Remodelling an antibody interface against guanylate kinase

The target is guanylate kinase from Candidatus Liberibacter solanacearum, or possibly one domain of it: MSHIFVLMGKAGVGKTSIAKRVVEESYNLTYPLGTTTRKPRRDEKDGVDYRFISLKRFKEWDKQGRFIETTVYRNEHYGLLKQDILELMDKEFDVLTILTPDGLDVFKKRFGKKVTSIFITPPSEKRVKSEEDISETTGKPNPR

The starting binder is an antibody Fv: VH: EVQLVESGGGLVQPGGSLRLSCAASGYDFGDSFINWVRQAPGKGLEWMGWIFTGDGIAIYADSVKGRFTFSLDTSKSTAYLQMNSLRAEDTAVYYCARKDLGSFREYWGQGTLVTVSS VL: DIQMTQSPSSLSASVGDRVTITCKASQNVRNFLAWYQQKPGKAPKALIYSASSLQSGVPYRFSGSGSGTDFTLTISSLQPEDFATYYCQQYLYLPKTFGQGTKVEIK

Here is the predicted structure of the unmutated complex.
């Protein structure tokens, strides 16, 4: 049975690093592909790191209700397409994602009992200061 | 128990159109994937895509993309396959198959024959 | 597209025989492999999912094994109702693809 696991915790607790290792070491767990309006970085590939689309297309898809969650980060849009989640669930993957509290509420309303939140508690406060960890709230499911 | 019944098959000329139905009986749709699969006479199975009954999102195999459209009437617990610009190679038995969200259990209809011939 | 190749294309066997059918994927599909049985004039019936997991109500004489690219369906003691065509299907990548089928006939 497919489940959706949502990592929660303070910024800088290492959610992205933990998610990457859990997915690498798990049999049936994967990240959904995120969709973004920012341009790919030199080492990023479309369809692997993100689905990279224009702002015009992002707004068009948003108006059509294709996204289950969207956010804005540094003036770029990020979203999770319902289609990308459904394709994973059709295959019976378990899905691991990082969401805001508002995003978690959307997922719980949509998927109900299939959603489990997992809280990550830091071993100490020093790890909360990482700027990389702060960006984890942008819904970037492929942290390569 | 969920039962699926396909209907709407028949003889059609090349270039024609046909709409198939896949009706669920005994239960309403749930959140489920309705897959369309076809089988040419004496041949193997070809997956054509699916439609998700919760919101109507559909995925198509390239072989049918653009010519075939999946749709739903949730009030009738029925999925539809609209086929346009039919060709002789579309001659097949067409099946619908239901897989509920979060389950590996599958329910198949008995199939309906479409023959494309002049 | 992922090509699925079954062997043999057909076989003849007697009731009580052990029957083995193989399926080879053109790329690694992990354990995302299903097996189907189809009798003449009937819809396919799902037998195995996740390479080795038996569908509910399927007799224990059916078993599946393998992962990656090489998979096997085994019928430990063939019964009269098992004469059918068997298909493997990978479902890791879209489009989902079936093998060409293996026809099991009575000797």
């Amino acid at each position: 049975m497919s489940h959706i696991f949502v990592l929660m915790g303070k910024a800088g607790v290492g959610k992205t690093s933990i998610a990457k290792r859990v997915v690498e070491e798990s049999y049936n767990l994967t990240y959904p592909l995120g969709t973004t309006t920012r341009k790919p970085r030199r080492d990023e590939k479309d369809g692997v790191d993100y689905r990279f689309i224009s702002l015009k297309r992002f707004k068009e898809w948003d108006k059509q209700g294709r996204f289950i969650e969207t956010t804005v980060y540094r003036n770029e849009h990020y979203g999770l397409l319902k289609q990308d989640i459904l394709e994973l669930m059709d295959k019976e993957f378990d899905v691991l994602t990082i969401l805001t509290p508002d995003g978690l509420d959307v997922f719980k309303k949509r998927f109900g009992k299939k959603v489990t939140s997992i809280f990550i508690t830091p071993p100490s406060e020093k790890r909360v200061k990482s700027e990389e960890d702060i960006s984890e709230t942008t819904g970037k499911p492929n942290p390569r | 128990e969920v039962q699926l019944v396909e209907s709407g098959g028949g003889l059609v000329q090349p270039g024609g159109s046909l709409r198939l139905s896949c009706a669920a009986s005994g239960y309403d749709f749930g959140d489920s994937f309705i897959n369309w699969v076809r089988q040419a006479p004496g041949k193997g199975l070809e997956w054509m895509g699916w439609i998700f009954t919760g919101d109507g999102i559909a995925i198509y195999a390239d072989s049918v993309k653009g010519r075939f459209t999946f749709s739903l009437d949730t009030s009738k617990s029925t999925a539809y396959l609209q086929m346009n610009s039919l060709r002789a190679e579309d001659t097949a038995v067409y099946y619908c198959a239901r897989k509920d969200l979060g389950s590996f259990r599958e329910y198949w209809g008995q199939g309906t024959l479409v023959t494309v011939s002049s | 597209d992922i090509q699925m190749t079954q062997s043999p294309s057909s076989l003849s066997a007697s009731v009580g025989d052990r029957v083995t059918i193989t399926c080879k994927a053109s790329q690694n599909v992990r354990n995302f492999l299903a097996w189907y049985q189809q009798k003449p004039g009937k819809a396919p019936k799902a037998l195995i999912y996740s390479a080795s997991s038996l569908q509910s109500g399927v007799p224990y004489r059916f078993s599946g094994s393998g992962s990656g690219t090489d998979f096997t369906l085994t019928i430990s003691s063939l019964q009269p109702e098992d004469f059918a065509t068997y298909y493997c299907q990978q479902y890791l990548y879209l489009p989902k693809t079936f093998g060409q089928g293996t026809k099991v006939e009575i000797k």

Binder residues carry the prefix H: or L: for the heavy or light chain, numbered sequentially along each, and unprefixed residues belong to the target. Every structure and outcome here is computed, and none has been measured.

The site centres on a target helix running through Lys82 to Lys91. Heavy-chain residues cover its hydrophobic Leu86 and Met89, while H:Trp50, H:Lys99 and L:Lys96 converge on Asp90. The following loop presents Glu92 and Phe93, with Tyr27 and Arg110 on the flanks. Each candidate is made from, and compared with, the best design so far, called the template.

As a result of H:F52R, in CDR-H2, predicted affinity falls sharply. H:Phe52 lies against Leu86, and with arginine there the complex has no reliable pose. Placing a positive charge on a hydrophobic patch near Lys82 and Arg110 is a plausible cause. The phenylalanine stays.

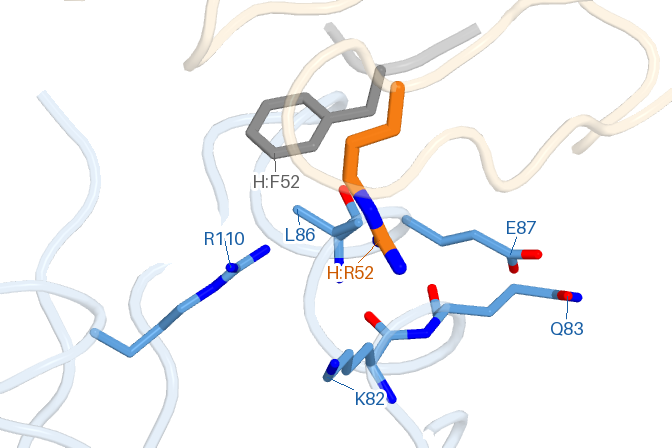
H:F52R is overlaid on the earlier design's pose, with the old side chain gray, the new one orange, and target residues including Lys82, Leu86 and Arg110 blue. Only one of the repeated predictions is pictured each time, with dashes for its possible hydrogen bonds; the description keeps to bonds found in a majority of the models.

The mutation L:L92G, in CDR-L3, is a predicted regression from the template. Glycine keeps the backbone hydrogen bond to Lys91 but has no side chain to replace leucine against Phe93. H:Trp50 also loses its packing on Asp90, although H:Lys99 gains a salt bridge there. The missing hydrophobic cover probably matters, and the leucine is retained.

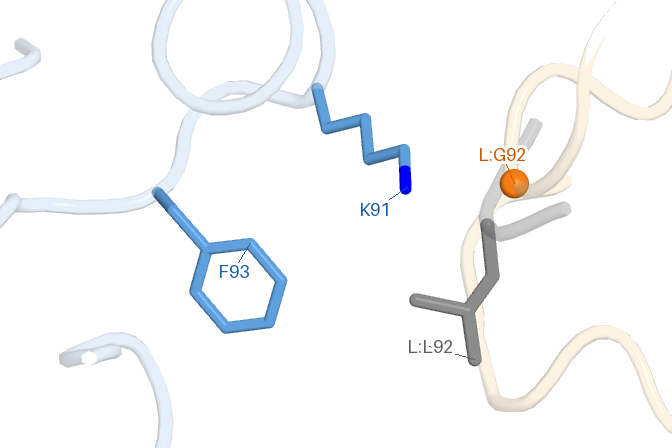
L:L92G is shown beside Lys91 and Phe93.

H:F104I, in CDR-H3, probably makes little difference to affinity. Isoleucine rests against Glu92 as phenylalanine does, suggesting that this contact needs no aromatic ring. Elsewhere, H:Lys99 gains a salt bridge to Asp90 and H:Ser103 loses its backbone hydrogen bond to Glu92. The template is unchanged.

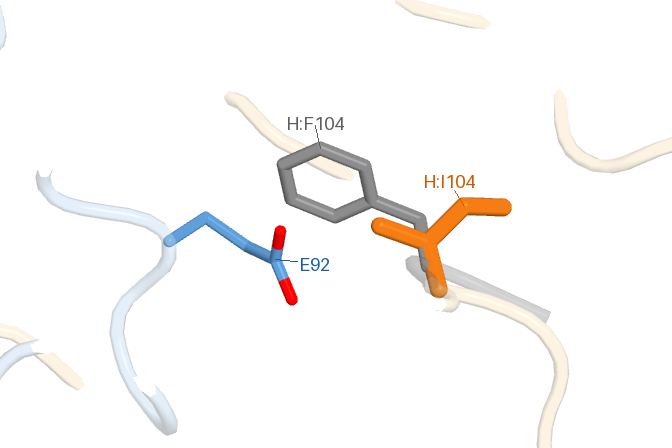
H:F104I is shown beside Glu92.

L:F32R, in CDR-L1, is predicted to benefit binding. Phenylalanine only packs against Lys91 and Phe93. Arginine lies along Glu92 and Phe93 while hydrogen bonding to Asn28 and to the backbone of Lys91 and Glu92. Its long stem and hydrogen-donating tip seem well matched to a loop with available carbonyl oxygens. Nearby, H:Lys99 shifts its salt bridge from Glu92 to Asp90, H:Ser103 lets go of Glu92, and new packing reaches Met1 and Phe93. This candidate becomes the template.

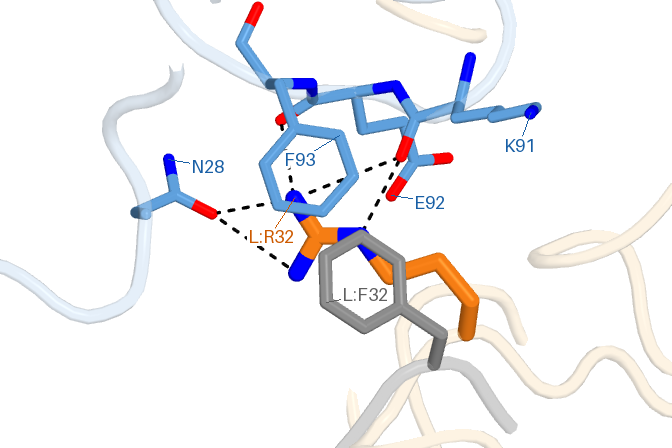
L:F32R is shown with Asn28, Lys91, Glu92 and Phe93.

Computed affinity following L:Y91F, in CDR-L3, turns out about the same. Removing the hydroxyl removes a hydrogen bond to Glu92, but the ring still sits against Lys91 and Glu92. H:Lys99 regains its salt bridge to Glu92, which may compensate. The template keeps tyrosine.

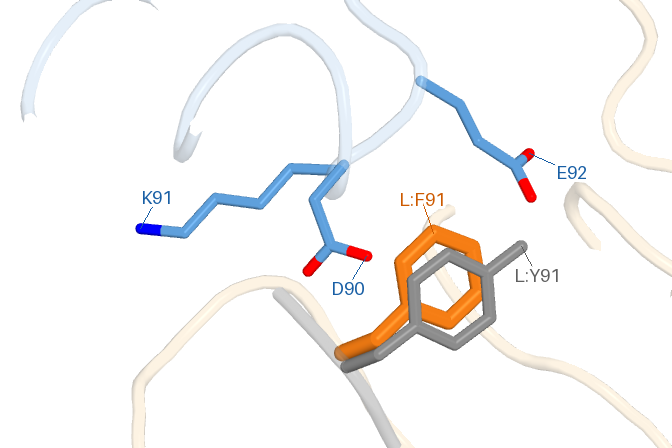
L:Y91F is shown with Asp90, Lys91 and Glu92.

With H:G54F in CDR-H2, the binder's predicted hold stays much as it is. Glycine only grazes Arg110, whereas phenylalanine packs against it. An aromatic ring can pair well with arginine, but the added contact brings no evident return here, and the mutation is not carried forward.

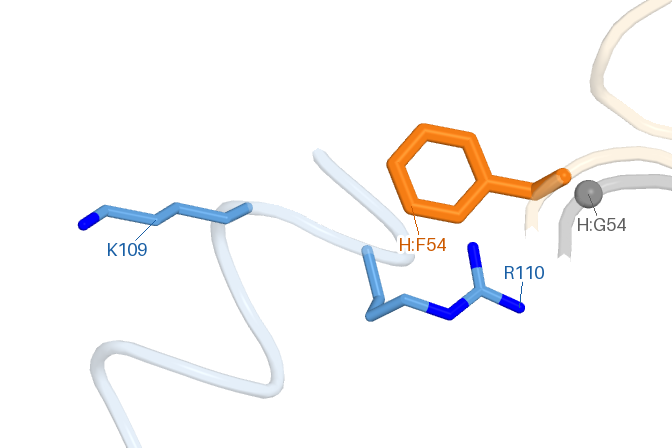
H:G54F is shown near Lys109 and Arg110.

As a result of H:I59Y, also in CDR-H2, the model loses affinity. Isoleucine fits against Gln83 and Glu87, which the larger tyrosine scarcely reaches. H:Phe33 comes away from Met89 and H:Trp50 from Leu86, despite a restored salt bridge between H:Lys99 and Glu92. The ring appears to disturb how the heavy chain sits on the helix, so isoleucine stays.

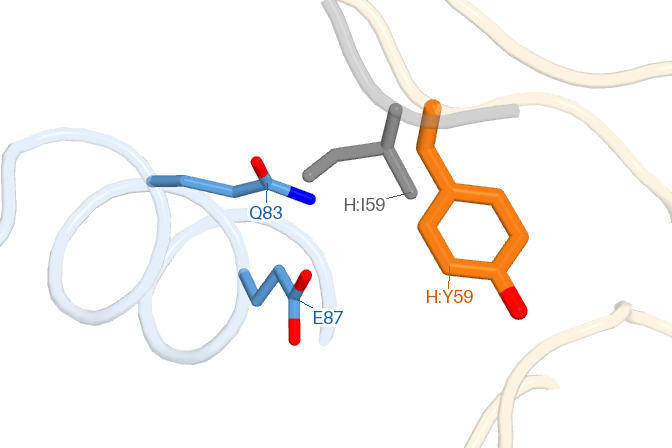
H:I59Y is shown beside Gln83 and Glu87.

L:L94M, in CDR-L3, represents no appreciable predicted change from the template. Leucine contacts Glu87, while methionine contacts Lys91, one helical turn along. One modest contact seems simply to replace another, and leucine is kept.

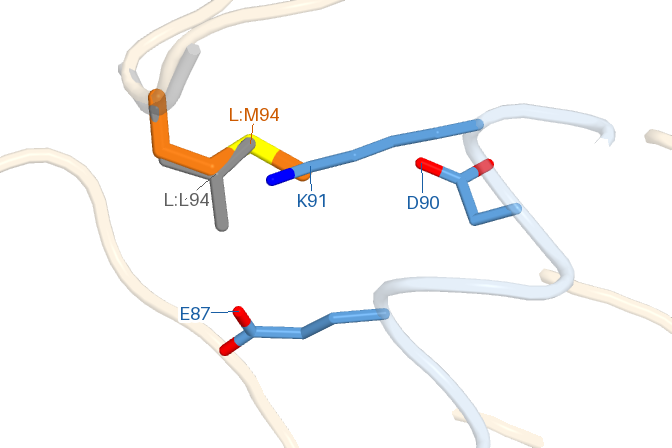
L:L94M is shown with Glu87, Asp90 and Lys91.

Combining H:G54F with L:R32Y signals a large predicted loss of affinity. No dependable pose emerges, so the new contacts cannot be read. Because H:G54F alone is neutral on this template, suspicion falls on L:R32Y or on the pairing. Tyrosine cannot reproduce arginine's hydrogen-bond network, but the starting design manages with phenylalanine here, so the size of the loss is unexplained. Neither mutation is kept.

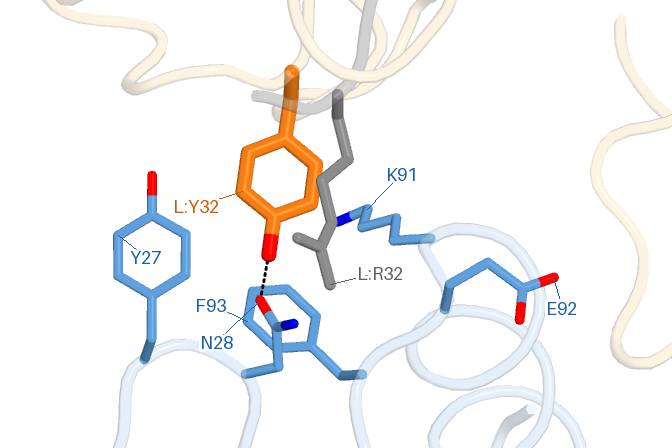
L:R32Y is shown with Tyr27, Asn28, Lys91, Glu92 and Phe93.

H:K99Y, in CDR-H3, is expected to be detrimental to binding. Lysine forms a salt bridge with Asp90 and a hydrogen bond to its backbone. Tyrosine gives these up for a hydrogen bond to Glu92, while H:Phe33 loses Met89 and H:Leu101 loses Lys114. A neutral, bulky ring is apparently a poor substitute for a flexible cation among these acids. Lysine remains.

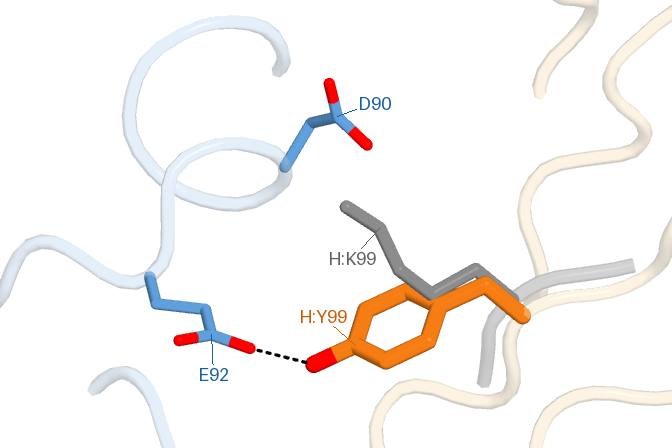
H:K99Y is shown with Asp90 and Glu92.

Predicted affinity following L:S50R, in CDR-L2, turns out higher. Serine hydrogen bonds to Glu92, and arginine bonds to that residue's backbone instead. H:Lys99 recovers its salt bridge to Glu92 and L:Asn31 settles against Tyr27, although H:Phe52 loses contact with Arg110. Engaging the backbone may leave the carboxylate free for lysine, and added positive charge should suit this acidic spot. The mutation joins the template.

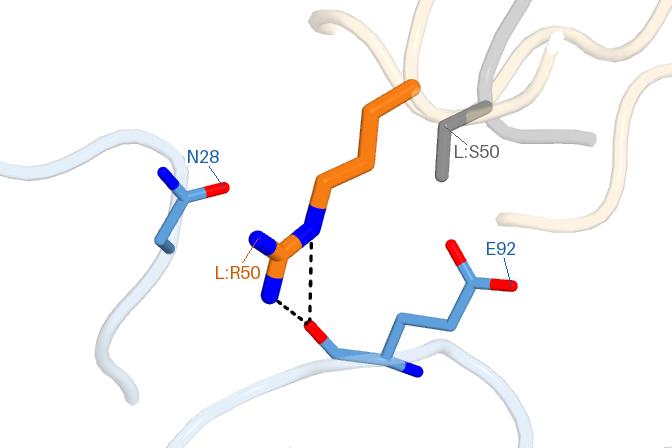
L:S50R is shown with Asn28 and Glu92.

With H:D55E in CDR-H2, the binder's hold is predicted to tighten. Both acids form a salt bridge with Arg110, and the only other changes are losses of packing, by H:Ile59 on Glu87 and H:Phe104 on Ser2. The contacts therefore do not explain the gain, though the longer glutamate may reach arginine with less strain. This candidate becomes the template.

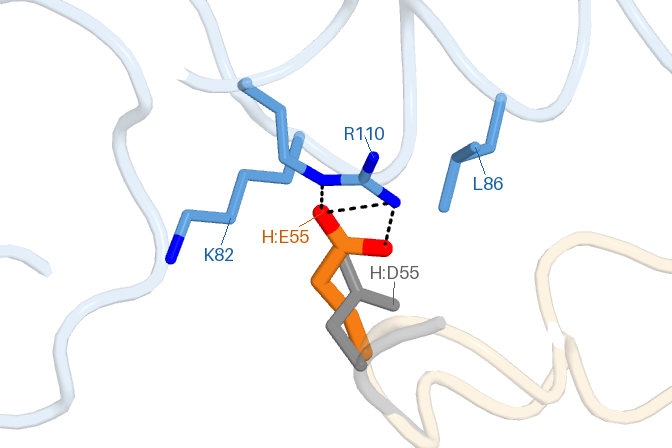
H:D55E is shown with Lys82, Leu86 and Arg110.

As a result of L:R32K and L:K96L together, predicted affinity declines. L:Lys32 preserves arginine's hydrogen bonds and its contact with Phe93, losing only the packing on Glu92. L:Leu96, in CDR-L3, gives up the salt bridge to Asp90 and finds no stable partner. Heavy-chain contacts with Met89 and Leu86 also thin out. The lost salt bridge is a likely contributor, but neither mutation is tested alone, and both are discarded.

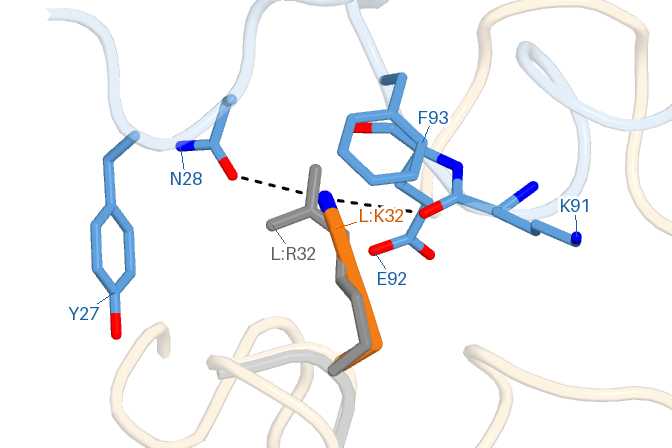
L:R32K is shown with Tyr27, Asn28, Lys91, Glu92 and Phe93.

H:I57L, in CDR-H2, is computed to be roughly level with the template. Leucine retains the packing on Gln83 and Leu86 but no longer reaches Lys82, suggesting that this outer contact contributes little. Isoleucine is retained.

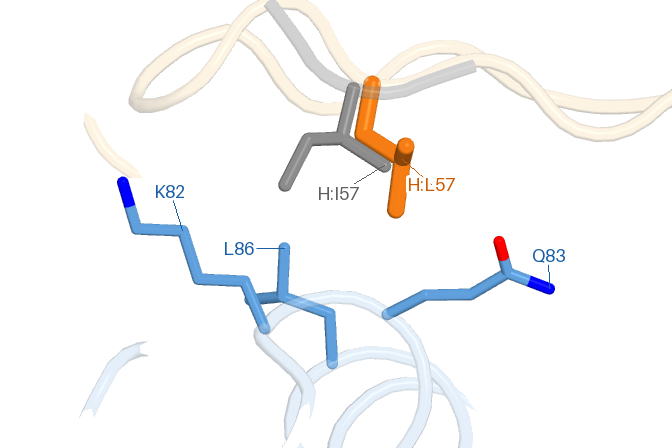
H:I57L is shown with Lys82, Gln83 and Leu86.

L:R32D points to a loss of predicted affinity. Aspartate makes none of arginine's hydrogen bonds and only brushes Lys91 and Phe93. It is short, cannot donate to backbone carbonyls, and brings negative charge near Glu92, all of which may count against it. New packing by L:Arg50 on Glu92 and H:Phe104 on Ser2 does not make up the difference, and arginine stays.

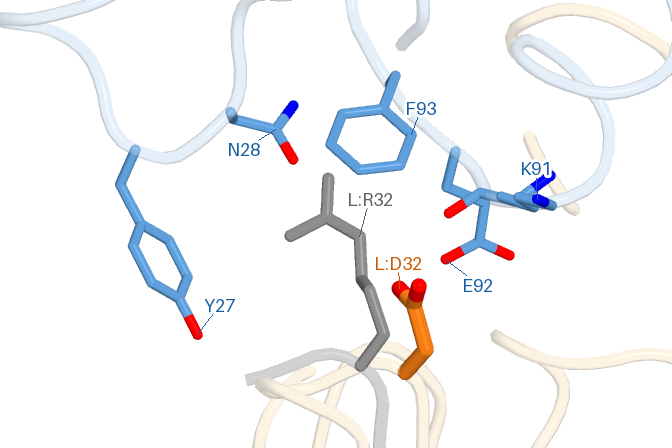
L:R32D is shown with Tyr27, Asn28, Lys91, Glu92 and Phe93.

H:L101F with H:F104T, both in CDR-H3, is predicted to be beneficial relative to the template. H:Phe101 keeps leucine's contacts with Met89 and Lys114 and extends to Leu86 and Phe111. H:Thr104 still lies against Glu92, and the backbone hydrogen bond of H:Gly102 moves from Met1 to Ser2. Fuller coverage of the hydrophobic patch is an attractive explanation, but the two contributions cannot be separated. Both mutations are carried forward.

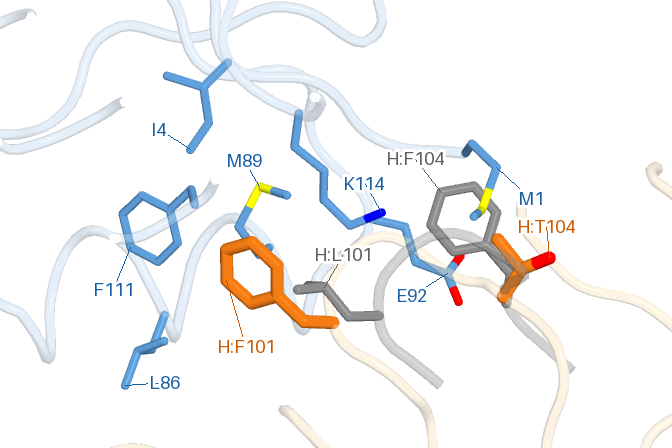
H:L101F and H:F104T are shown with target residues including Leu86, Met89, Glu92, Phe111 and Lys114.

This last candidate is the best overall. It carries H:D55E, H:L101F, H:F104T, L:F32R and L:S50R, has a confidently modelled interface, and is predicted to bind far better than the starting design.

Its sequence is: VH: EVQLVESGGGLVQPGGSLRLSCAASGYDFGDSFINWVRQAPGKGLEWMGWIFTGEGIAIYADSVKGRFTFSLDTSKSTAYLQMNSLRAEDTAVYYCARKDFGSTREYWGQGTLVTVSS VL: DIQMTQSPSSLSASVGDRVTITCKASQNVRNRLAWYQQKPGKAPKALIYRASSLQSGVPYRFSGSGSGTDFTLTISSLQPEDFATYYCQQYLYLPKTFGQGTKVEIK

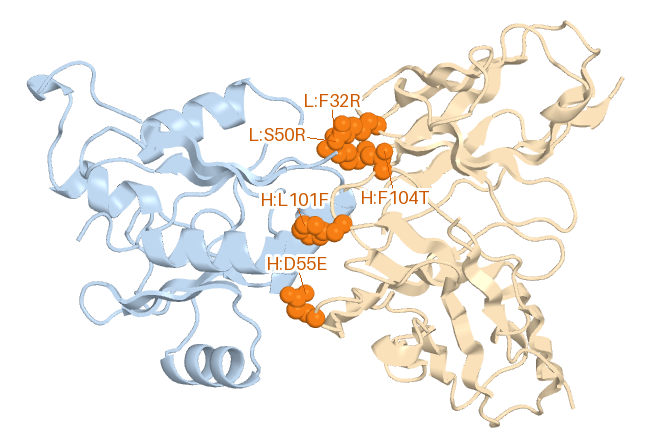
The final complex is shown with the target pale blue, the binder pale orange, and side chains that differ from the start as orange spheres.

The predictions favor a binder that matches each part of this site with its own chemistry. The patch of Leu86, Met89 and Phe111 takes hydrophobic side chains, here H:Phe33, H:Phe52 and H:Phe101, with compact aliphatic residues at H:57 and H:59 along the helix. Asp90 and Glu92 call for cations, supplied by H:Lys99 and L:Lys96, with H:Trp50 also bonding to Asp90. The backbone at Lys91 and Glu92 suits long hydrogen-bond donors, particularly L:Arg32 and L:Arg50, while Phe93 benefits from the cover of L:Leu92. Arg110 pairs with acids, H:Asp31 and H:Glu55 in the final model, and glutamate is preferred to aspartate at H:55.

The substitutions tested at H:54, H:57, H:104, L:91 and L:94 suggest some latitude at those positions. The predictions argue against arginine at H:52, tyrosine at H:59 or H:99, glycine at L:92 and aspartate at L:32. Tyrosine at L:32 and removal of the charge at L:96 also look unfavorable, although each is seen only alongside another mutation.